Scientist: A loop phenylalanine on heat shock protein HspQ, from an Oceanospirillaceae bacterium, sits among the side chains of this 63-residue minibinder.

The target sequence is: MQIPQAKFNIGQVVRHKHFGFRGVIFEVDFEYALDEAWYQEACKALHNIGQPSIEKQQPFYHILTDGSEHESYVSEQNLEYANTDQPVQHKGIDRWFSVDYSGEYKPRFSIN

The starting binder is: SRRRVFREVIEELPPDLREMFRRAVADEGISEEDQHIILVEFLFTMSTNSPDLKALLERLLAQ

Predicted structure:
Amino acid sequence: MQIPQAKFNIGQVVRHKHFGFRGVIFEVDFEYALDEAWYQEACKALHNIGQPSIEKQQPFYHILTDGSEHESYVSEQNLEYANTDQPVQHKGIDRWFSVDYSGEYKPRFSIN
Amino acid sequence: SRRRVFREVIEELPPDLREMFRRAVADEGISEEDQHIILVEFLFTMSTNSPDLKALLERLLAQ
């Protein structure tokens, strides 16, 4: 059994391949780590509309979604690198990051 | 009906998310069936910490 290796890191700007939104990664799970009942409902819904189940054994990312008040949870297969020419706009940026002049998102240090 | 619930869920989305969904399906040629698939995937993606969004997805799926 192999543990998935994460392609993306905290602070990286990514884009959802299908929805096109950008965001900044603030947490990484090396496999699906949210509610199991929620996962099963999502897969049942996808099956009912002819889509395959979501693969749990890949990294999932918690993302501060650009231009939104919400966070997103996205599998690695649905992400790609995105440009950083425009800042990501999200109210949570200052909580999780300091942003330097070059536009890089540096995680705030936490000892806990 | 299925069409009515689909429209009701979209209208009950928070405004920022409704705009995002509308942009995602704005391209011509996206069928109503594909829009349904996109809405299901969208709600799954965005509902991580939102009981209200989870409830919308559950309502959509109860069809």
């Amino acid at each position: 059994m192999q543990i998935p290796q994460a392609k993306f890191n905290i602070g990286q700007v990514v884009r959802h391949k299908h929805f096109g939104f950008r965001g900044v990664i603030f947490e990484v799970d090396f496999e699906y780590a949210l509610d199991e009942a929620w996962y099963q409902e999502a897969c049942k819904a996808l099956h009912n509309i002819g889509q395959p189940s979501i693969e749990k054994q890949q990294p999932f990312y918690h993302i501060l979604t650009d231009g939104s008040e919400h966070e997103s949870y996205v599998s690695e297969q649905n992400l790609e690198y995105a440009n950083t020419d425009q800042p990501v706009q999200h109210k949570g940026i200052d909580r999780w990051f300091s942003v330097d002049y070059s536009g890089e998102y540096k995680p705030r240090f936490s000892i806990n | 009906s299925r069409r009515r619930v689909f429209r009701e869920v979209i209208e009950e989305l928070p405004p920022d998310l409704r705009e995002m969904f509308r942009r995602a399906v704005a391209d011509e040629g996206i069928s109503e069936e594909d829009q349904h698939i996109i809405l299901v995937e969208f709600l799954f993606t965005m509902s991580t910490n939102s009981p209200d969004l989870k409830a919308l997805l559950e309502r959509l799926l109860a069809q």

Colleague: That is target Phe19, which meets the binder's second and third helices. Every structure and change in binding here is computed, not measured. Each candidate is compared with its parent, the best design so far.

Scientist: Tighter or looser binding with aspartate in place of Glu41 and asparagine in place of Phe42, in the binder's third helix?

Colleague: Far looser, by prediction. In the parent, both residues lie against target Phe19, and Glu41 also reaches target Leu46. The candidate can't be placed reliably, so there are no new contacts to read. Smaller polar side chains may cover this hydrophobic patch poorly.

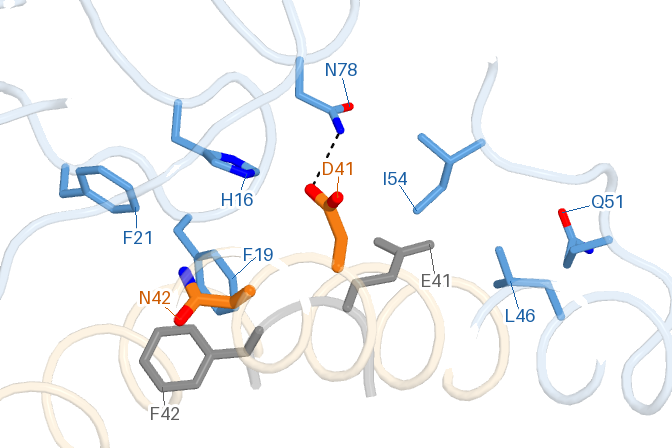
Aspartate in place of Glu41 and asparagine in place of Phe42 near target Phe19 and Leu46, with old side chains gray, new ones orange and target residues blue. Each close-up shows one of several predicted models, with close polar atoms joined by dashes; the description keeps to bonds found in a majority of the models.

Scientist: Is tyrosine in place of Phe44, with leucine in place of Glu58 in the fourth helix, bad news?

Colleague: No, the predicted news is neutral, so the parent stays. Tyr44 keeps target Trp38 and Ala42, trades Ile54 for Tyr39 and hydrogen-bonds to Tyr32. Leu58 removes a negative charge near target Glu41 and rests on Trp38. These plausible contacts bring no evident advantage.

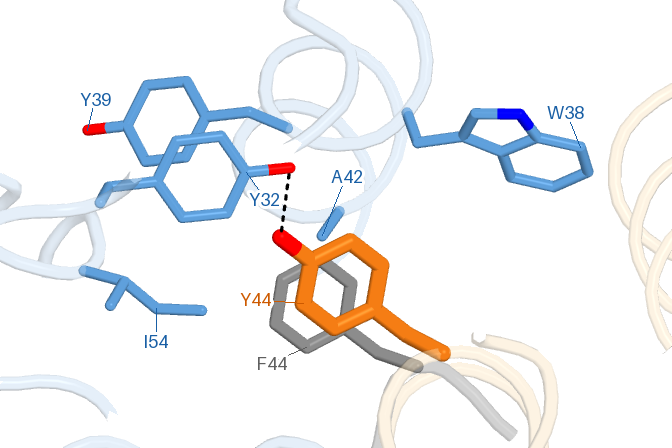
Tyrosine in place of Phe44, near target Tyr32, Trp38 and Tyr39.

Scientist: With aspartate in place of Glu58, should we expect the binder to improve?

Colleague: No, expect no meaningful change. The shorter acid is no longer close to target Glu41 and only grazes Trp38, while binder Val40 picks up target Ala45. That pairing of like charges probably costs little.

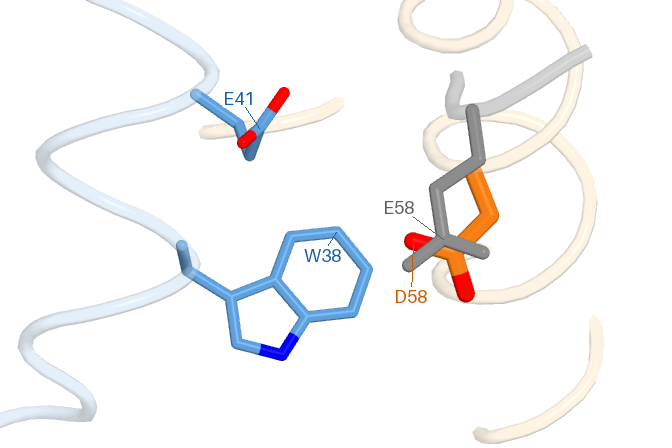
Aspartate in place of Glu58, beside target Trp38 and Glu41.

Scientist: Weaker or stronger: the binder with tryptophan in place of its Glu41?

Colleague: Stronger, as modelled, and this becomes the parent. Trp41 retains target Phe19 and Leu46 and adds His16 and His18, though binder Met46 loses target Ser72. A broad ring probably suits this cluster of rings and hydrocarbon better than an acid does.

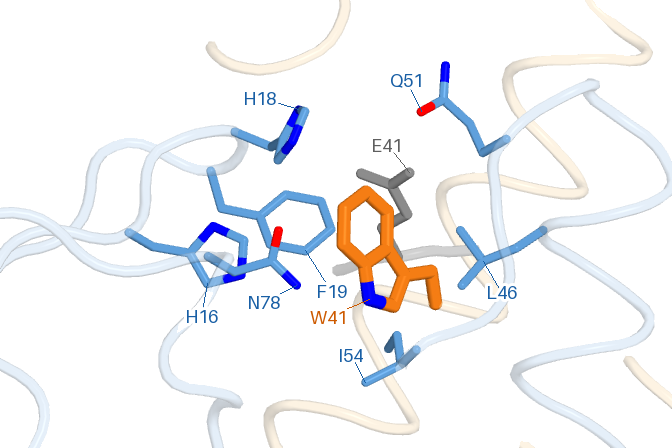
Tryptophan in place of Glu41, among target His16, His18, Phe19 and Leu46.

Scientist: Is glutamine in place of Thr45, with histidine in place of Leu53, a neutral change?

Colleague: No, it's predicted to be very detrimental. In the third helix, Gln45 keeps the backbone hydrogen bond to target Tyr73 and bonds to His16, but loses threonine's contact with Phe21. In the fourth, His53 still meets target His70. Binder Asn49 also loses its hydrogen bond to target Glu71. Either replacement could be responsible.

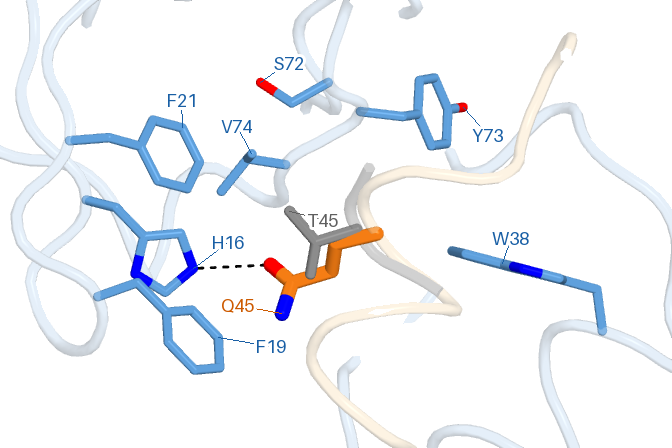
Glutamine in place of Thr45, near target His16, Phe21 and Tyr73.

Scientist: Tighter or looser with just asparagine in place of Thr45?

Colleague: Looser, the prediction says. Again the backbone bond to target Tyr73 survives while the Phe21 contact goes. This isolates position 45 and suggests that threonine's compact, branched shape fits against that ring.

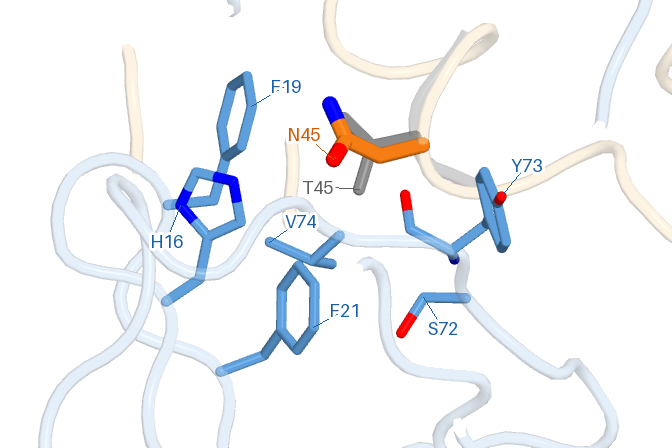
Asparagine in place of Thr45, beside target Phe21 and Tyr73.

Scientist: Is lysine in place of Trp41, with tyrosine in place of Leu57, bad news for binding?

Colleague: Yes, predicted binding suffers. Lys41 keeps target Leu46 but gives up His16, His18 and Phe19. In the fourth helix, Tyr57 keeps target Trp38 and adds packing and a hydrogen bond at Ala42. Despite that and gains elsewhere, losing the tryptophan ring may dominate.

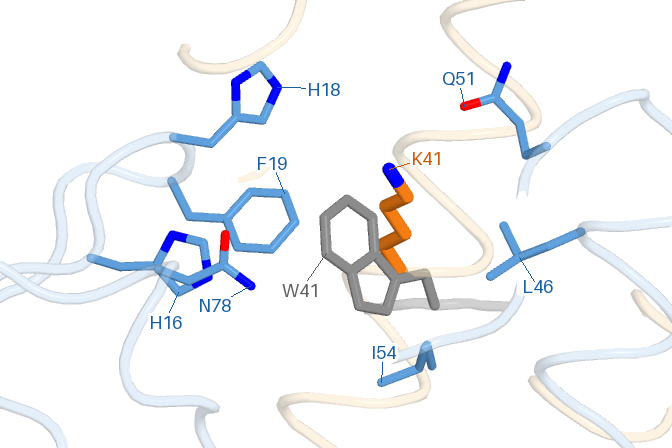
Lysine in place of Trp41, near target His16, His18, Phe19 and Leu46.

Scientist: Should we expect improvement from phenylalanine in place of Thr45?

Colleague: No, expect a steep decline. No dependable bound arrangement emerges. Threonine sits where the binder's backbone bonds to that of target Tyr73, so my inference is that a bulky ring lacks room there.

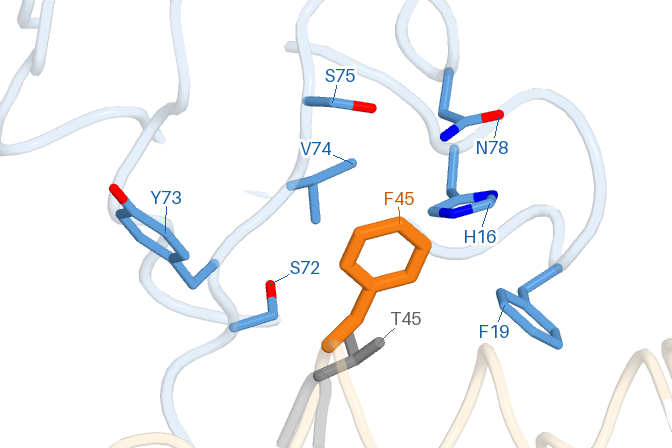
Phenylalanine in place of Thr45, near target His16, Phe19 and Tyr73.

Scientist: Weaker or stronger with threonine in place of Leu17 and asparagine in place of Met20, in the second helix?

Colleague: Predicted to be weaker. Leu17 lies against target His70 and Met20 against target Phe21, whereas the shorter polar replacements only brush the surface. Binder Asp16 switches its hydrogen bond from target Ser68 to the Glu69 backbone, and binder Ser50 gains one to His70. Apparently these don't repay the lost packing.

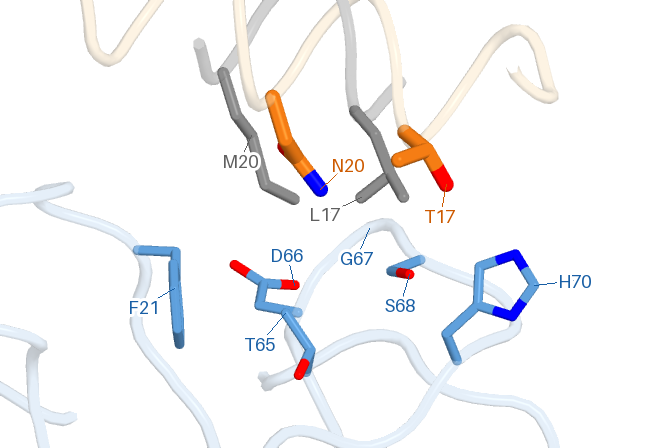
Threonine in place of Leu17 and asparagine in place of Met20, near target Phe21, Ser68 and His70.

Scientist: Is histidine in place of Asp16, with glutamine in place of Ser50, neutral for binding?

Colleague: No, the computed effect is detrimental. The histidine, in the second helix, touches target Ser68 without aspartate's hydrogen bond. Gln50, in a binder loop, makes fuller contact with target His70, but its neighbour Asn49 loses the bond to target Glu71. The lost bonds may outweigh the added packing.

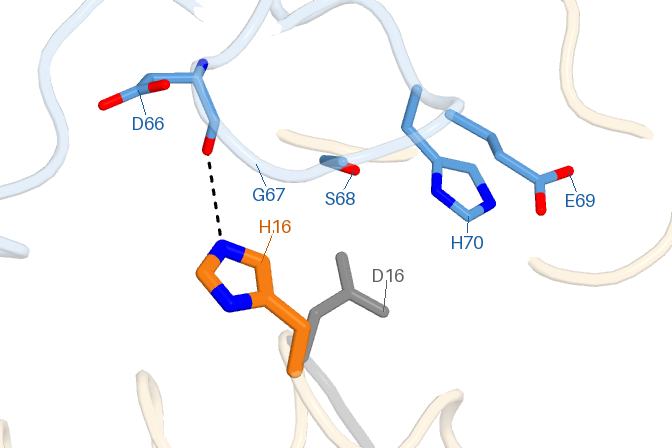
Histidine in place of Asp16, beside target Ser68 and His70.

Scientist: Tighter or looser with threonine in place of Asp16 and aspartate in place of Ile37?

Colleague: Far tighter, by prediction, and both carry forward. Thr16 gives up the bond to target Ser68 and hardly touches that loop. In the third helix, Asp37 keeps target Ala45 and Asn48, loses Ile49 and gains a hydrogen bond to Asn48. An acid suits that amide as a partner, but neither replacement can take sole credit.

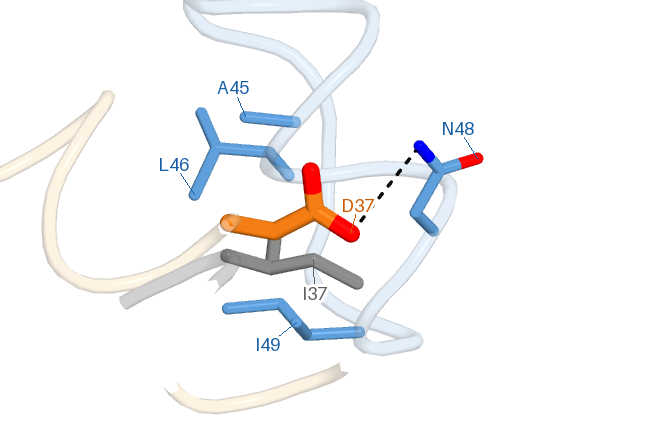
Aspartate in place of Ile37, near target Ala45, Asn48 and Ile49.

Scientist: Is arginine in place of Asn49, in the binder's loop, bad news?

Colleague: No, it's neutral in the prediction, and isn't kept. Arg49 still touches target Glu71 but trades that hydrogen bond for a salt bridge with Glu27 and contact with Phe26. Binder Thr48 also meets target Leu34. The gains and the loss may cancel.

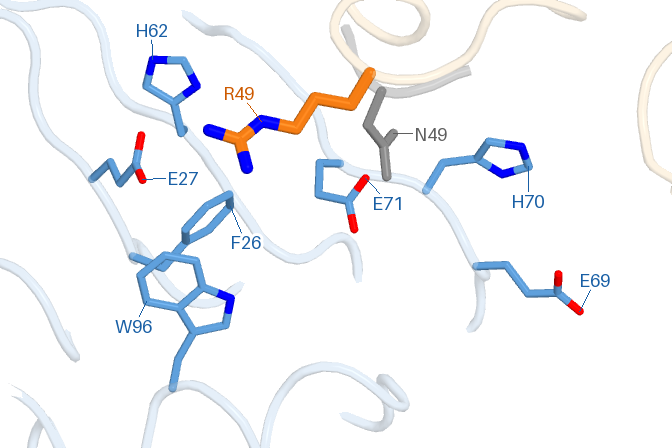
Arginine in place of Asn49, near target Phe26, Glu27 and Glu71.

Scientist: With phenylalanine in place of Ile38 and valine in place of Thr48, should the binder improve?

Colleague: Yes, improvement is expected, making this the parent. Phe38, in the third helix, keeps target Phe19 and releases Ile49. In the loop, Val48 settles against target Leu34, Glu71, Ser72 and Tyr73, which threonine only skims. Binder Glu28 also gains a hydrogen bond to target His18, and Trp41 reaches target Asn78. Pairing aromatic rings could help, as could exchanging a hydroxyl for a methyl.

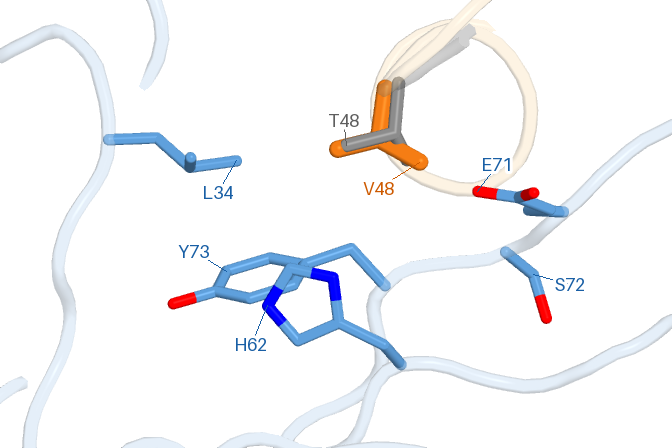
Valine in place of Thr48, beside target Leu34, Glu71, Ser72 and Tyr73.

Scientist: Weaker or stronger with asparagine in place of Phe44 and isoleucine in place of Thr45?

Colleague: Neither, as modelled, so the parent stands. Asn44 loses target Tyr32, keeps Trp38 and Ala42, and hydrogen-bonds with Trp38, while binder Leu57 and Glu58 lose that tryptophan. Ile45 preserves the contacts with target Phe19 and Phe21 and the backbone bond to Tyr73. It branches like threonine, which may explain why it seems tolerated.

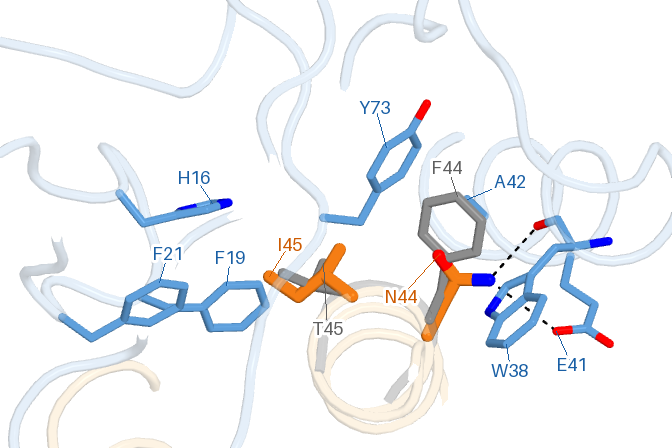
Asparagine in place of Phe44 and isoleucine in place of Thr45, near target Phe21, Trp38 and Tyr73.

Scientist: Is methionine in place of Val40, with tryptophan in place of Met46, a neutral change to the third helix?

Colleague: No, it's predicted to be detrimental. Met40 still meets target Ala45, and Trp46 adds target Ser68 and His70 to Phe21 and Thr65. Despite other gains, binder Trp41, Phe44 and Val48 lose target Asn78, Tyr32 and Glu71, respectively. The extra bulk may nudge the helix out of position.

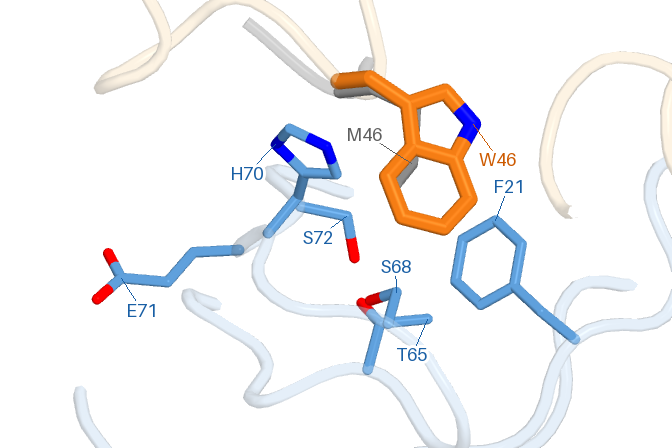
Tryptophan in place of Met46, near target Phe21, Thr65, Ser68 and His70.

Scientist: Tighter or looser with arginine in place of Lys54 and valine in place of Leu61, in the fourth helix?

Colleague: Neither, really, in the prediction, so they aren't kept. Position 54 still rests on target Trp38 and position 61 on target Glu41. Both replacements preserve the side chain's character, which probably explains the tie.

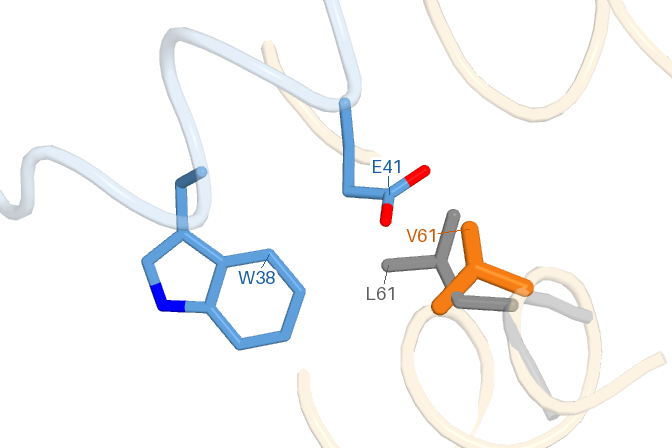
Valine in place of Leu61, near target Trp38 and Glu41.

Scientist: Is lysine in place of Asp37, with tyrosine in place of Trp41, bad news?

Colleague: Yes, modelled binding suffers. Lys37 touches target Ala45 and Asn48 but lacks aspartate's hydrogen bond. Tyr41 keeps target Phe19 and Leu46 and bonds to Asn78, yet its smaller ring misses His16 and His18. Binder Glu58 also loses target Trp38. Either replacement could account for the decline.

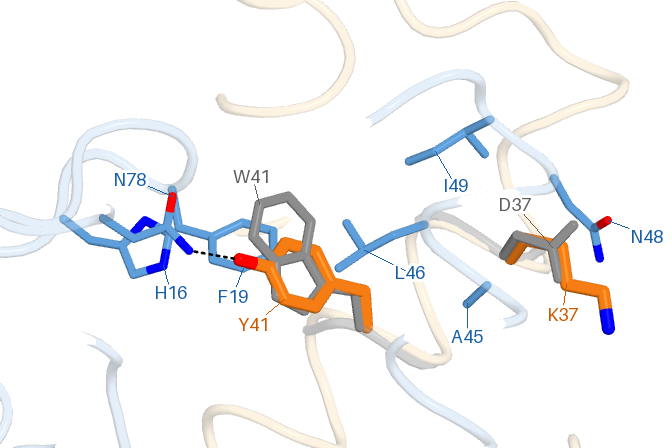
Lysine in place of Asp37 and tyrosine in place of Trp41, near target Phe19, Asn48 and Asn78.

Scientist: Which design comes out best overall?

Colleague: The one carrying Thr16, Asp37, Phe38, Trp41 and Val48, which is predicted to bind far better than the start.

Its sequence is: SRRRVFREVIEELPPTLREMFRRAVADEGISEEDQHDFLVWFLFTMSVNSPDLKALLERLLAQ

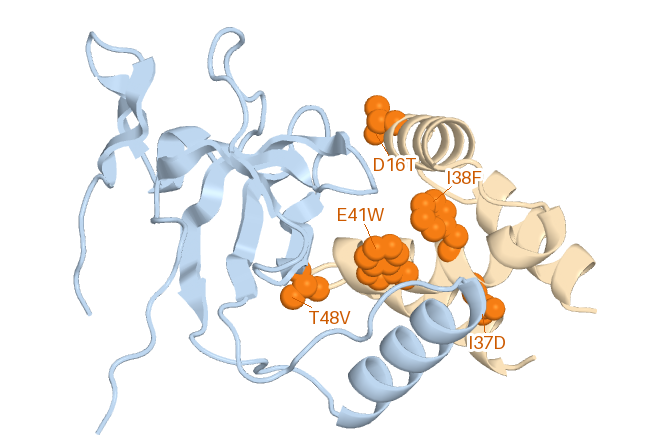
The whole final complex, with the target pale blue, the binder pale orange and side chains that differ from the start as orange spheres.

Scientist: So what does this target want from a binder?

Colleague: The predictions favor a third helix that surrounds target Phe19 with aromatic rings. Tryptophan at binder position 41 has the clearest support, alongside phenylalanines at 38 and 42. Position 45 appears to need a compact, branched side chain against target Phe21, with its backbone bonded to Tyr73.

Around that core, they favor hydrophobic Leu17, Met20, Met46 and Val48 on the binder, and a hydrogen-bond acceptor at 37 for target Asn48, accompanied by threonine at 16, though that evidence comes from paired replacements. Binder positions 44, 49, 54, 58 and 61 seem more forgiving.

The predictions argue against amides or a large ring at 45, small polar residues in the hydrophobic patches, and extra bulk at 40 and 46 together, even when new contacts appear.